# Fitting a minibinder to a fungal rhodanese domain

Burying a nonpolar surface releases ordered water, but burying a polar group costs energy unless it finds a new partner. This site on a rhodanese domain-containing protein from Ophiocordyceps australis poses both problems, since leucines and an isoleucine lie among threonines, glutamines and backbone groups. All structures and binding effects described here come from prediction rather than measurement.

Target sequence: MSAVAHSKPGTPAWKSMPEPQASCHRLEAADVVQLLESHASLGPHSSHRSFLIVDVRGVEWGGGAVATSINLPAHTLYQTRGAVYQLCKQAGVSTIIFYCDGSSGQSQTCAGWMQDYMDALGDGSITAAVLKGGIRSWQRTYGRRMMDCYDGKFWAERSS

Starting binder, 63 residues: DDDDDDDDDDEDEQFRRTALAQLRYYAEYGDEEMLYPWIKLLRELSPEFDEYGEEALREFRER

The two are predicted to dock like this:
Amino acid sequence: MSAVAHSKPGTPAWKSMPEPQASCHRLEAADVVQLLESHASLGPHSSHRSFLIVDVRGVEWGGGAVATSINLPAHTLYQTRGAVYQLCKQAGVSTIIFYCDGSSGQSQTCAGWMQDYMDALGDGSITAAVLKGGIRSWQRTYGRRMMDCYDGKFWAERSS
Amino acid sequence: DDDDDDDDDDEDEQFRRTALAQLRYYAEYGDEEMLYPWIKLLRELSPEFDEYGEEALREFRER
Repeated sequence: MSAVAHSKPGTPAWKSMPEPQASCHRLEAADVVQLLESHASLGPHSSHRSFLIVDVRGVEWGGGAVATSINLPAHTLYQTRGAVYQLCKQAGVSTIIFYCDGSSGQSQTCAGWMQDYMDALGDGSITAAVLKGGIRSWQRTYGRRMMDCYDGKFWAERSS
Repeated sequence: DDDDDDDDDDEDEQFRRTALAQLRYYAEYGDEEMLYPWIKLLRELSPEFDEYGEEALREFRER
């Protein structure tokens, strides 16, 4: 029996969902680094962070992730965006930053879905944005210092 | 007085309720693959999660 991902057939959900209407800003990696550094400087007494970084790569992702980011694959995001919004709103987040491998498609779509959702609620207190250059540019520029679960073997294999 | 924190701390209490509801869903009835991303989400958004969430998760996973 030829094995494909069998028990949870996920269509490429981000391709089969509506096109978002919002066009989200693309943040320079240096600006996201500044957010990370500013938050770290607040120390352990900081009650809540003002931003969330979301990796939308699928389950086959590797090489590690932007520091403090969470992985919510794009095919799950359209259905879960309401819960993500509520948690971010209740936590005081003002910026949700999406990225994928190169941030040229999936993350733009996911950011747009989140922004459309918030626009439909009339809530301008949170902005969705995209990390310019994605994880490829990030690891090249900042390396393991700014990443969680960095896997140098992964990146070495891709460069050959 | 053990009821002092019921009514006046809306945003933190709302977050805790929403967080625990989602965590319970994924721990008891949901997909294990979603559970760990949600734990990390909750930790990043709530410095206090380790105080209330780990005990709750342990309880949800026991039957």

The binder initially rests its first helix against target Leu87, Gln90 and Ala91, while its second reaches across target Leu52, Ile70, Ala83, Val84 and Leu87. Each variant is made from, and compared with, the working design, meaning the best one so far.

## Asp12Glu

Q: What does a longer acidic side chain do in the binder's first helix?

A: Asp12Glu leaves predicted binding about the same. Neither residue keeps a steady contact with the target, and the charge is conserved, so the extra methylene probably has little to act on. The mutation is not kept.

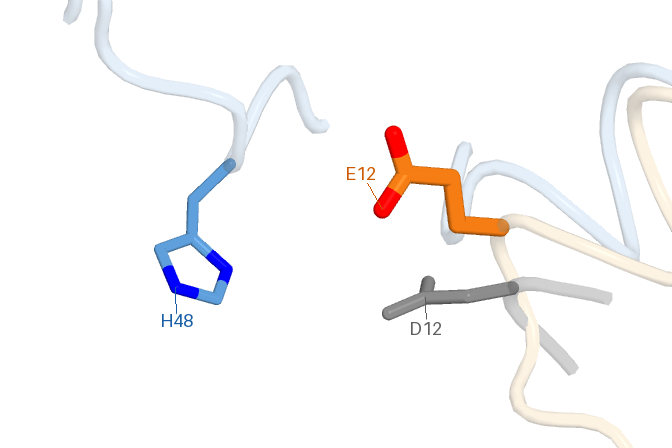
Asp12Glu is shown with target His48, with the old side chain gray, the new one orange and target residues blue. In every panel, a dashed line is a polar contact in that particular model; the text counts only contacts that most of the models share.

## Glu11Met + Thr18Ser

Q: How does the first helix respond to losing a charge and a methyl group?

A: Glu11Met + Thr18Ser is predicted to bind worse and is dropped. Binder Glu11 only grazes target Gln90, whereas Thr18 hydrogen-bonds to it and lies against target Leu87. The variant has no reliable placement on the target. Serine retains the hydroxyl but offers less nonpolar surface, which may matter, although the methionine could also be responsible.

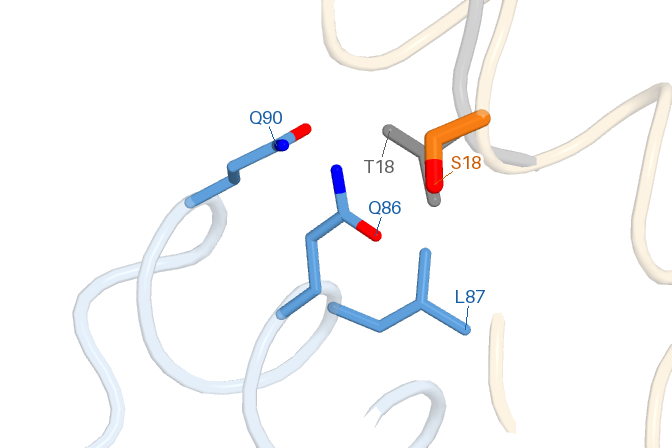
Thr18Ser is shown with target Gln86, Leu87 and Gln90.

## Asp12Lys + Leu41Gln

Q: What follows from a charge reversal in the first helix and an amide in the second?

A: With Asp12Lys + Leu41Gln, the binder is predicted to bind worse, so the working design stands. Binder Asp12 has no lasting target contact, but Leu41 nestles against target Leu52 and Ile70. The new binding mode is uncertain. Those hydrocarbon side chains cannot hydrogen-bond to an amide, making glutamine the likelier cause, though it is not tested alone.

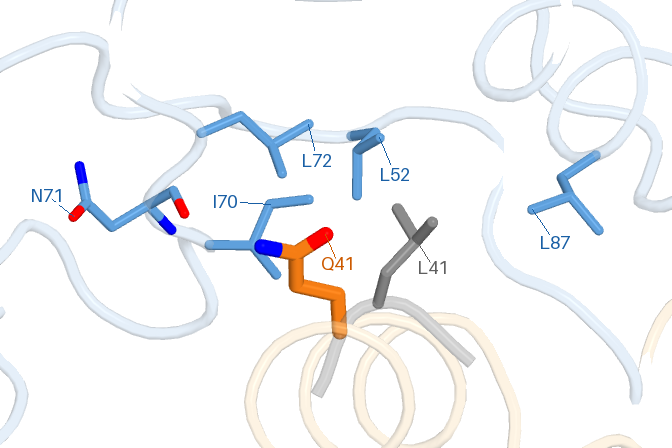
Leu41Gln, with the variant laid onto the earlier design's pose, is shown with target Leu52, Ile70, Asn71, Leu72 and Leu87.

## Leu41Phe

Q: How does an aromatic ring fare at binder position 41?

A: Leu41Phe is predicted to bind worse and is set aside. No dependable arrangement replaces the leucine's contacts with target Leu52 and Ile70. Phenylalanine is also nonpolar, so its larger, rigid shape is the probable difficulty.

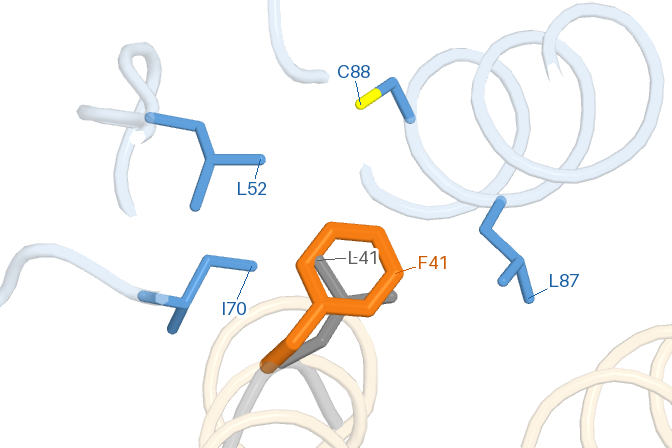
Leu41Phe is shown with target Leu52, Ile70, Leu87 and Cys88.

## Gln14Asn + Leu45Val

Q: What happens when a side chain in each helix loses a carbon?

A: Gln14Asn + Leu45Val is predicted to bind worse, and neither mutation is retained. Binder Gln14 merely brushes target Gln90, while Leu45 sits against target Leu87, Cys88 and Ala91. The variant's position is unresolved. Valine may be too short to fill the leucine's place, but the pairing leaves that unproven.

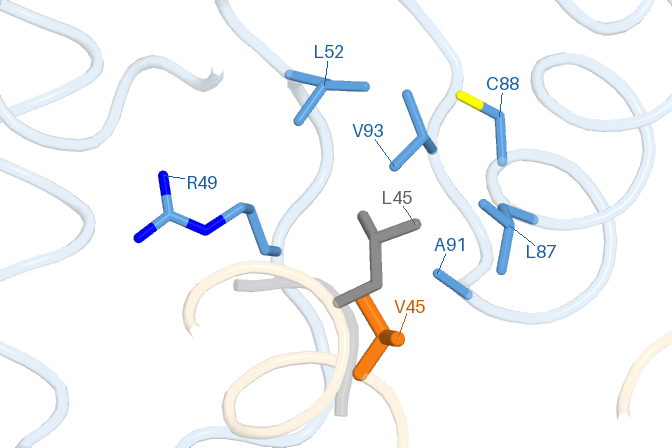
Leu45Val is shown with target Arg49, Leu52, Leu87, Cys88, Ala91 and Val93.

## Pro37Asn

Q: What comes of exchanging a proline in the second helix for asparagine?

A: Pro37Asn is predicted to bind better and joins the working design. The proline makes only faint contact with target Asn71 and Leu72. Asparagine lies against Asn71 and hydrogen-bonds to its backbone, which proline's side chain cannot do. Binder Lys40 also gains a hydrogen bond to the backbone of target Ser69, and binder Trp38 reaches target Thr80. The benefit plausibly comes from giving polar target groups partners.

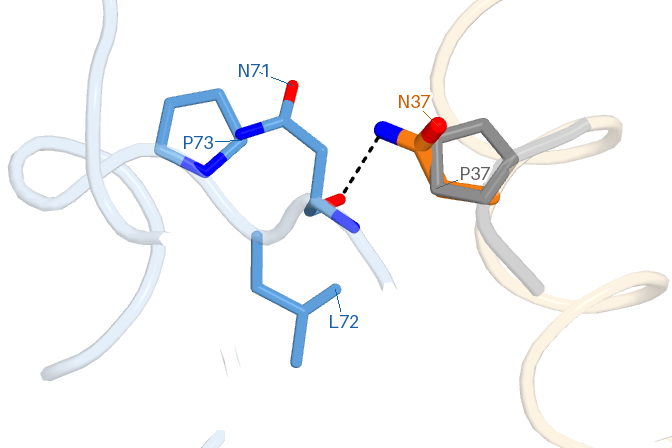
Pro37Asn is shown with target Asn71, Leu72 and Pro73.

## Lys40Arg + Leu41Val

Q: What is the effect of two conservative substitutions side by side in the second helix?

A: Lys40Arg + Leu41Val is predicted to bind far worse and is discarded. In the working design, binder Lys40 bonds to the target's Ser69 backbone and touches Ile70, while Leu41 meets target Leu52 and Ile70. The variant cannot be placed with confidence. Reshaping both neighbors of Ile70 together may disturb the fit, but neither mutation can be blamed individually.

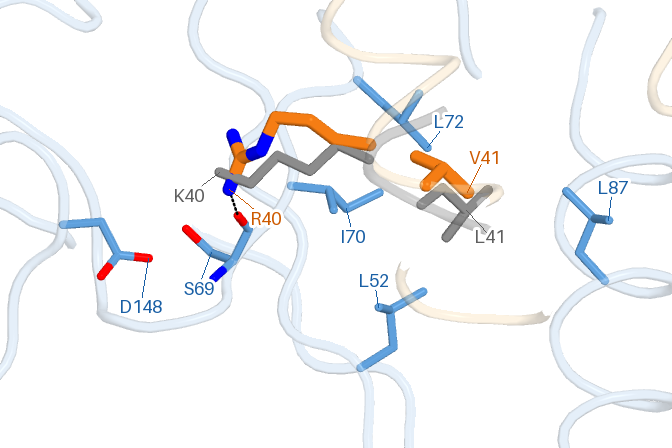
Lys40Arg + Leu41Val is shown with target Leu52, Ser69, Ile70, Leu72, Leu87 and Asp148.

## Thr18Leu + Arg63Lys

Q: How does the binder fare with a leucine in the first helix and a lysine at its C-terminus?

A: Thr18Leu + Arg63Lys is predicted to bind much worse and goes no further. Binder Arg63 has no persistent target contact, so suspicion falls on position 18, though no trustworthy pose is available to confirm it. Leucine adds bulk beside target Leu87 and lacks the hydroxyl that bonds to target Gln90. Together with the serine variant, this tentatively suggests that both size and polarity matter here.

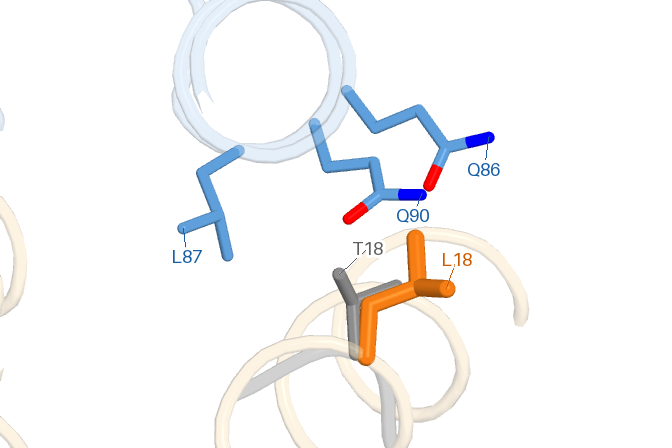
Thr18Leu, with the variant laid onto the earlier design's pose, is shown with target Gln86, Leu87 and Gln90.

## Met34Tyr

Q: What does tyrosine do in place of the second helix's methionine?

A: Met34Tyr is predicted to bind far worse, leaving the working design unchanged. Binder Met34 rests on target Thr76, whereas the variant finds no well-defined position. A broad, stiff ring may not fit where the flexible methionine does.

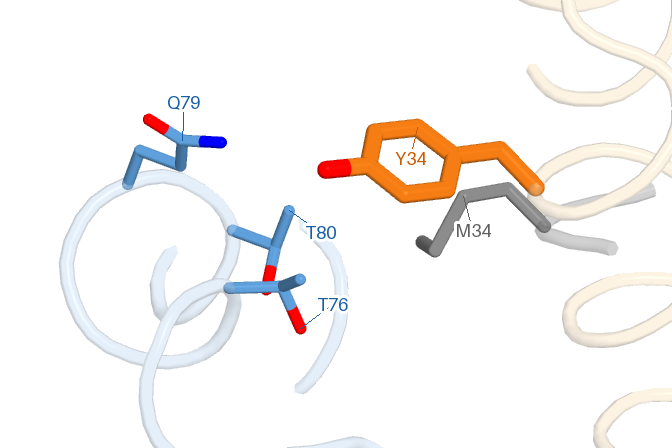
Met34Tyr is shown with target Thr76, Gln79 and Thr80.

## Phe15Tyr + Tyr26Phe

Q: What if the first helix gains a hydroxyl on one ring and loses it from another?

A: After Phe15Tyr + Tyr26Phe, the binder is predicted to bind far worse, and the pair is rejected. Binder Phe15 lies against target Leu87, Gln90 and Ala91, with its backbone bonded to Gln90. Binder Tyr26 only skims target Thr80. The variant's placement is unreliable. A hydroxyl at position 15 might be buried without a partner, though the loss at 26 could contribute.

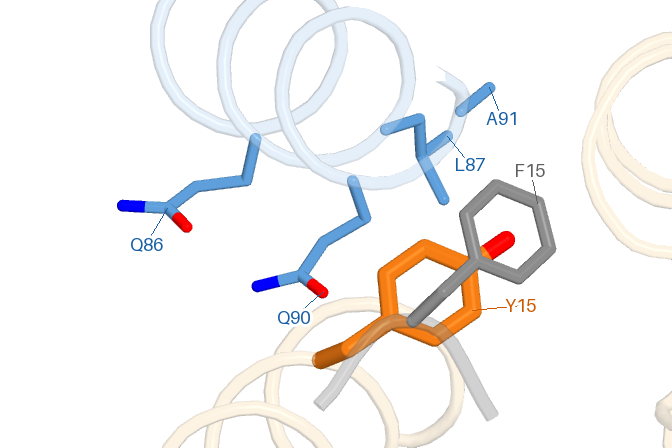
Phe15Tyr is shown with target Gln86, Leu87, Gln90 and Ala91.

## Gln14Lys + Trp38Val

Q: What results from adding a positive charge to the first helix and shrinking the second helix's tryptophan?

A: Gln14Lys + Trp38Val is predicted to bind better, and both mutations are carried forward. Binder Lys14, like the glutamine, only grazes target Gln90. Trp38 covers target Thr80, Ala83, Val84 and Leu87, whereas valine makes just light contact with Ala83 and Leu87.

The binder shifts. Its Thr18 leaves target Leu87 for Gln86 and Gln90, and its Tyr26 bonds to the backbone of target Gln79. Binder Asn37 and Lys40 lose their bonds to the target's Asn71 and Ser69 backbones, and Asn37 now bonds to target Thr76 and Thr80. Removing the bulky ring may permit this new seating, although the two mutations are not separated.

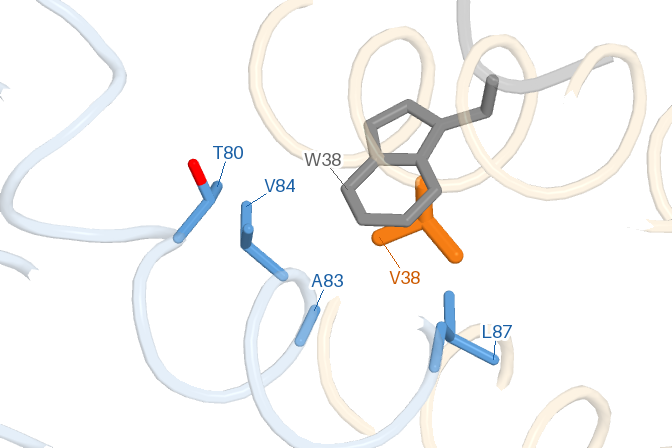
Trp38Val is shown with target Thr80, Ala83, Val84 and Leu87.

## Asn37Pro + Val38Trp

Q: What happens when binder positions 37 and 38 return to their original residues?

A: Asn37Pro + Val38Trp is predicted to bind far worse, so asparagine and valine stay. Proline forfeits the hydrogen bonds to target Thr76 and Thr80, while tryptophan spreads over target Leu72, Ala83, Val84 and Leu87. The pose shifts, returning binder Thr18 to target Leu87 and breaking the bond between binder Tyr26 and target Gln79. The extra nonpolar contact apparently cannot compensate. Since Lys14 remains, it seems insufficient by itself to explain the earlier gain.

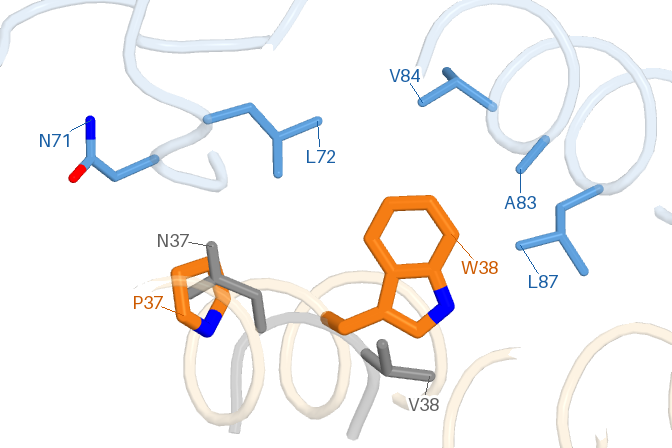
Asn37Pro + Val38Trp, with the old binder laid onto the new pose, is shown with target Asn71, Leu72, Ala83, Val84 and Leu87.

## Leu41Val + Leu42Val

Q: How does the second helix respond to shortening two adjacent leucines?

A: Leu41Val + Leu42Val is predicted to bind better and becomes the working design. Binder position 41 keeps target Ile70, Leu72 and Leu87 but gives up Ala83 and Val84. Position 42 goes from glancing to firm contact with Leu87. Smaller side chains may let the helix settle more comfortably, though neither earns the credit alone. Leu41Val also appears in the unfavorable variant with Lys40Arg, so its effect may depend on its neighbors and the pose.

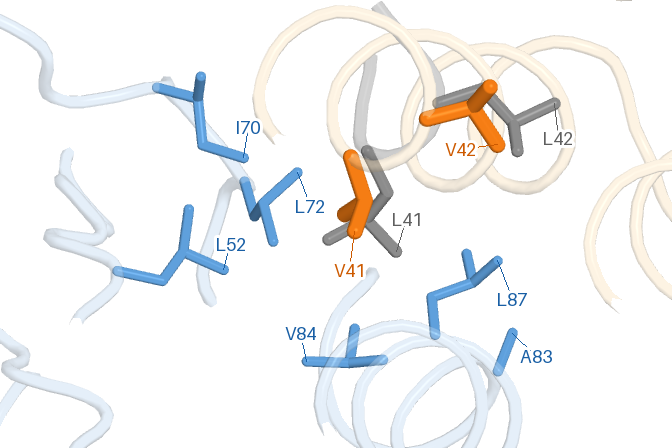
Leu41Val + Leu42Val is shown with target Leu52, Ile70, Leu72, Ala83, Val84 and Leu87.

## Met34Thr + Lys40Met

Q: What follows when the second helix loses one methionine and gains another?

A: Met34Thr + Lys40Met is predicted to bind about as well and is not adopted. At binder position 34, threonine keeps target Thr80 but loses Gln79. At 40, methionine trades lysine's contact with target Leu72 and bond to the Asn71 backbone for contact with Ile70. Both positions may be somewhat tolerant, or their effects may cancel.

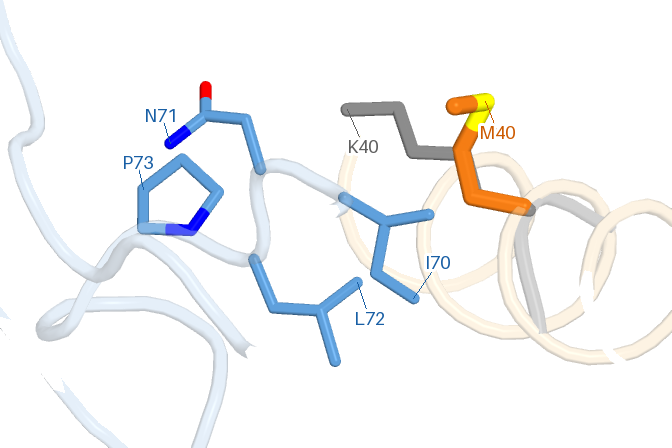
Lys40Met is shown with target Ile70, Asn71, Leu72 and Pro73.

## Ser46Leu

Q: What does leucine do in the loop after the binder's second helix?

A: Ser46Leu is predicted to bind much worse and is left out. Neither residue steadily touches the target. Elsewhere, binder Val38 and Glu44 gain contact with target Ala83 and Arg49, respectively, while binder Asn37 loses its contact and hydrogen bond with target Thr80. Leucine may alter how the helix ends, but local contacts do not explain the result.

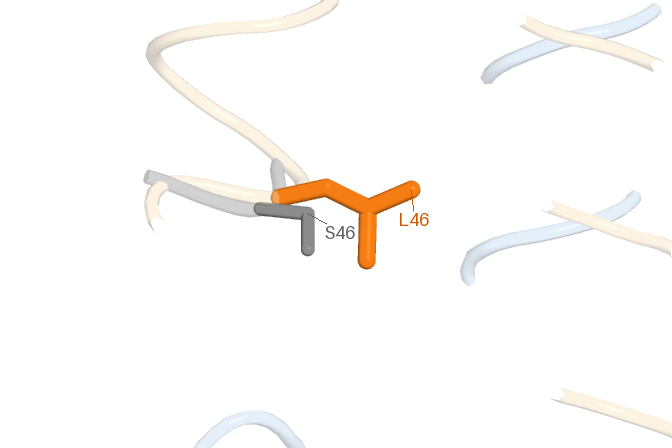
Ser46Leu is shown with no target residue close enough to be drawn.

## Met34Ile + Val41Phe

Q: How do a branched side chain and an aromatic ring fare together in the second helix?

A: Met34Ile + Val41Phe is predicted to bind far worse and is not kept. Binder Met34 meets target Gln79 and Thr80, and Val41 meets target Ile70, Leu72 and Leu87, but the variant has no convincing pose. Crowding at 41 would agree with Leu41Phe, although isoleucine may add to the penalty.

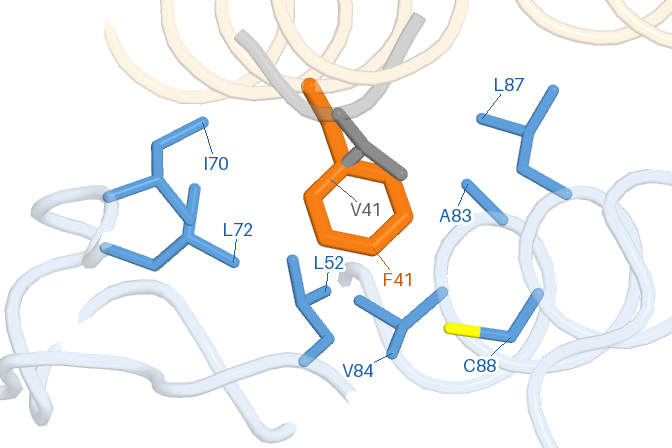
Val41Phe is shown with target Leu52, Ile70, Leu72, Ala83, Val84, Leu87 and Cys88.

## The resulting design

The best design overall carries Gln14Lys + Pro37Asn + Trp38Val + Leu41Val + Leu42Val. It is predicted to bind far better than the starting binder, with a confidently modelled interface.

Final sequence: DDDDDDDDDDEDEKFRRTALAQLRYYAEYGDEEMLYNVIKVVRELSPEFDEYGEEALREFRER

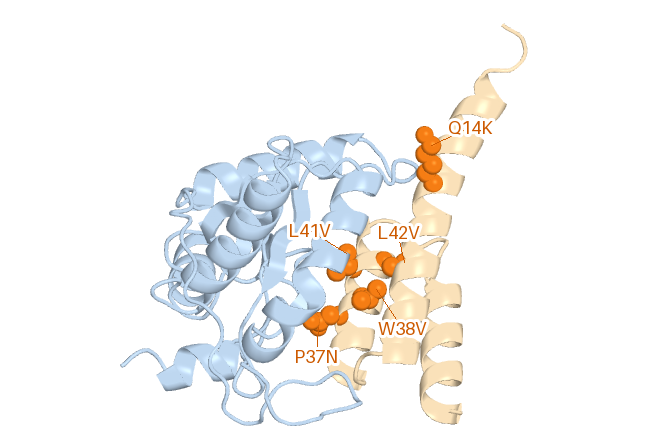
The whole final complex is shown with the target pale blue, the binder pale orange and side chains that differ from the start as orange spheres.

## What this target wants

The predictions favor a nonpolar cluster around target Leu87, supplied by binder Phe15, Val41, Val42 and Leu45, with Val41 also reaching target Ile70 and Leu72. Compact aliphatic side chains at binder positions 38, 41 and 42 suit the final pose, although that evidence comes from paired mutations.

Around this cluster, they favor polar partners. Binder Asn37, the only gain isolated by a single mutation, bonds to target Thr76 and Thr80. Binder Tyr26 and Lys40 bond to the target backbone at Gln79 and Asn71, binder Glu33 bonds to target His75, and binder Glu44 forms a salt bridge with target Arg49. Binder Thr18 fits against target Gln86 and Gln90.

The predictions argue most directly against proline at binder position 37, phenylalanine at 41, tyrosine at 34 and leucine at 46. Paired mutations also counsel caution with tyrosine at 15, replacements for Thr18, glutamine at 41 and a shorter side chain at 45.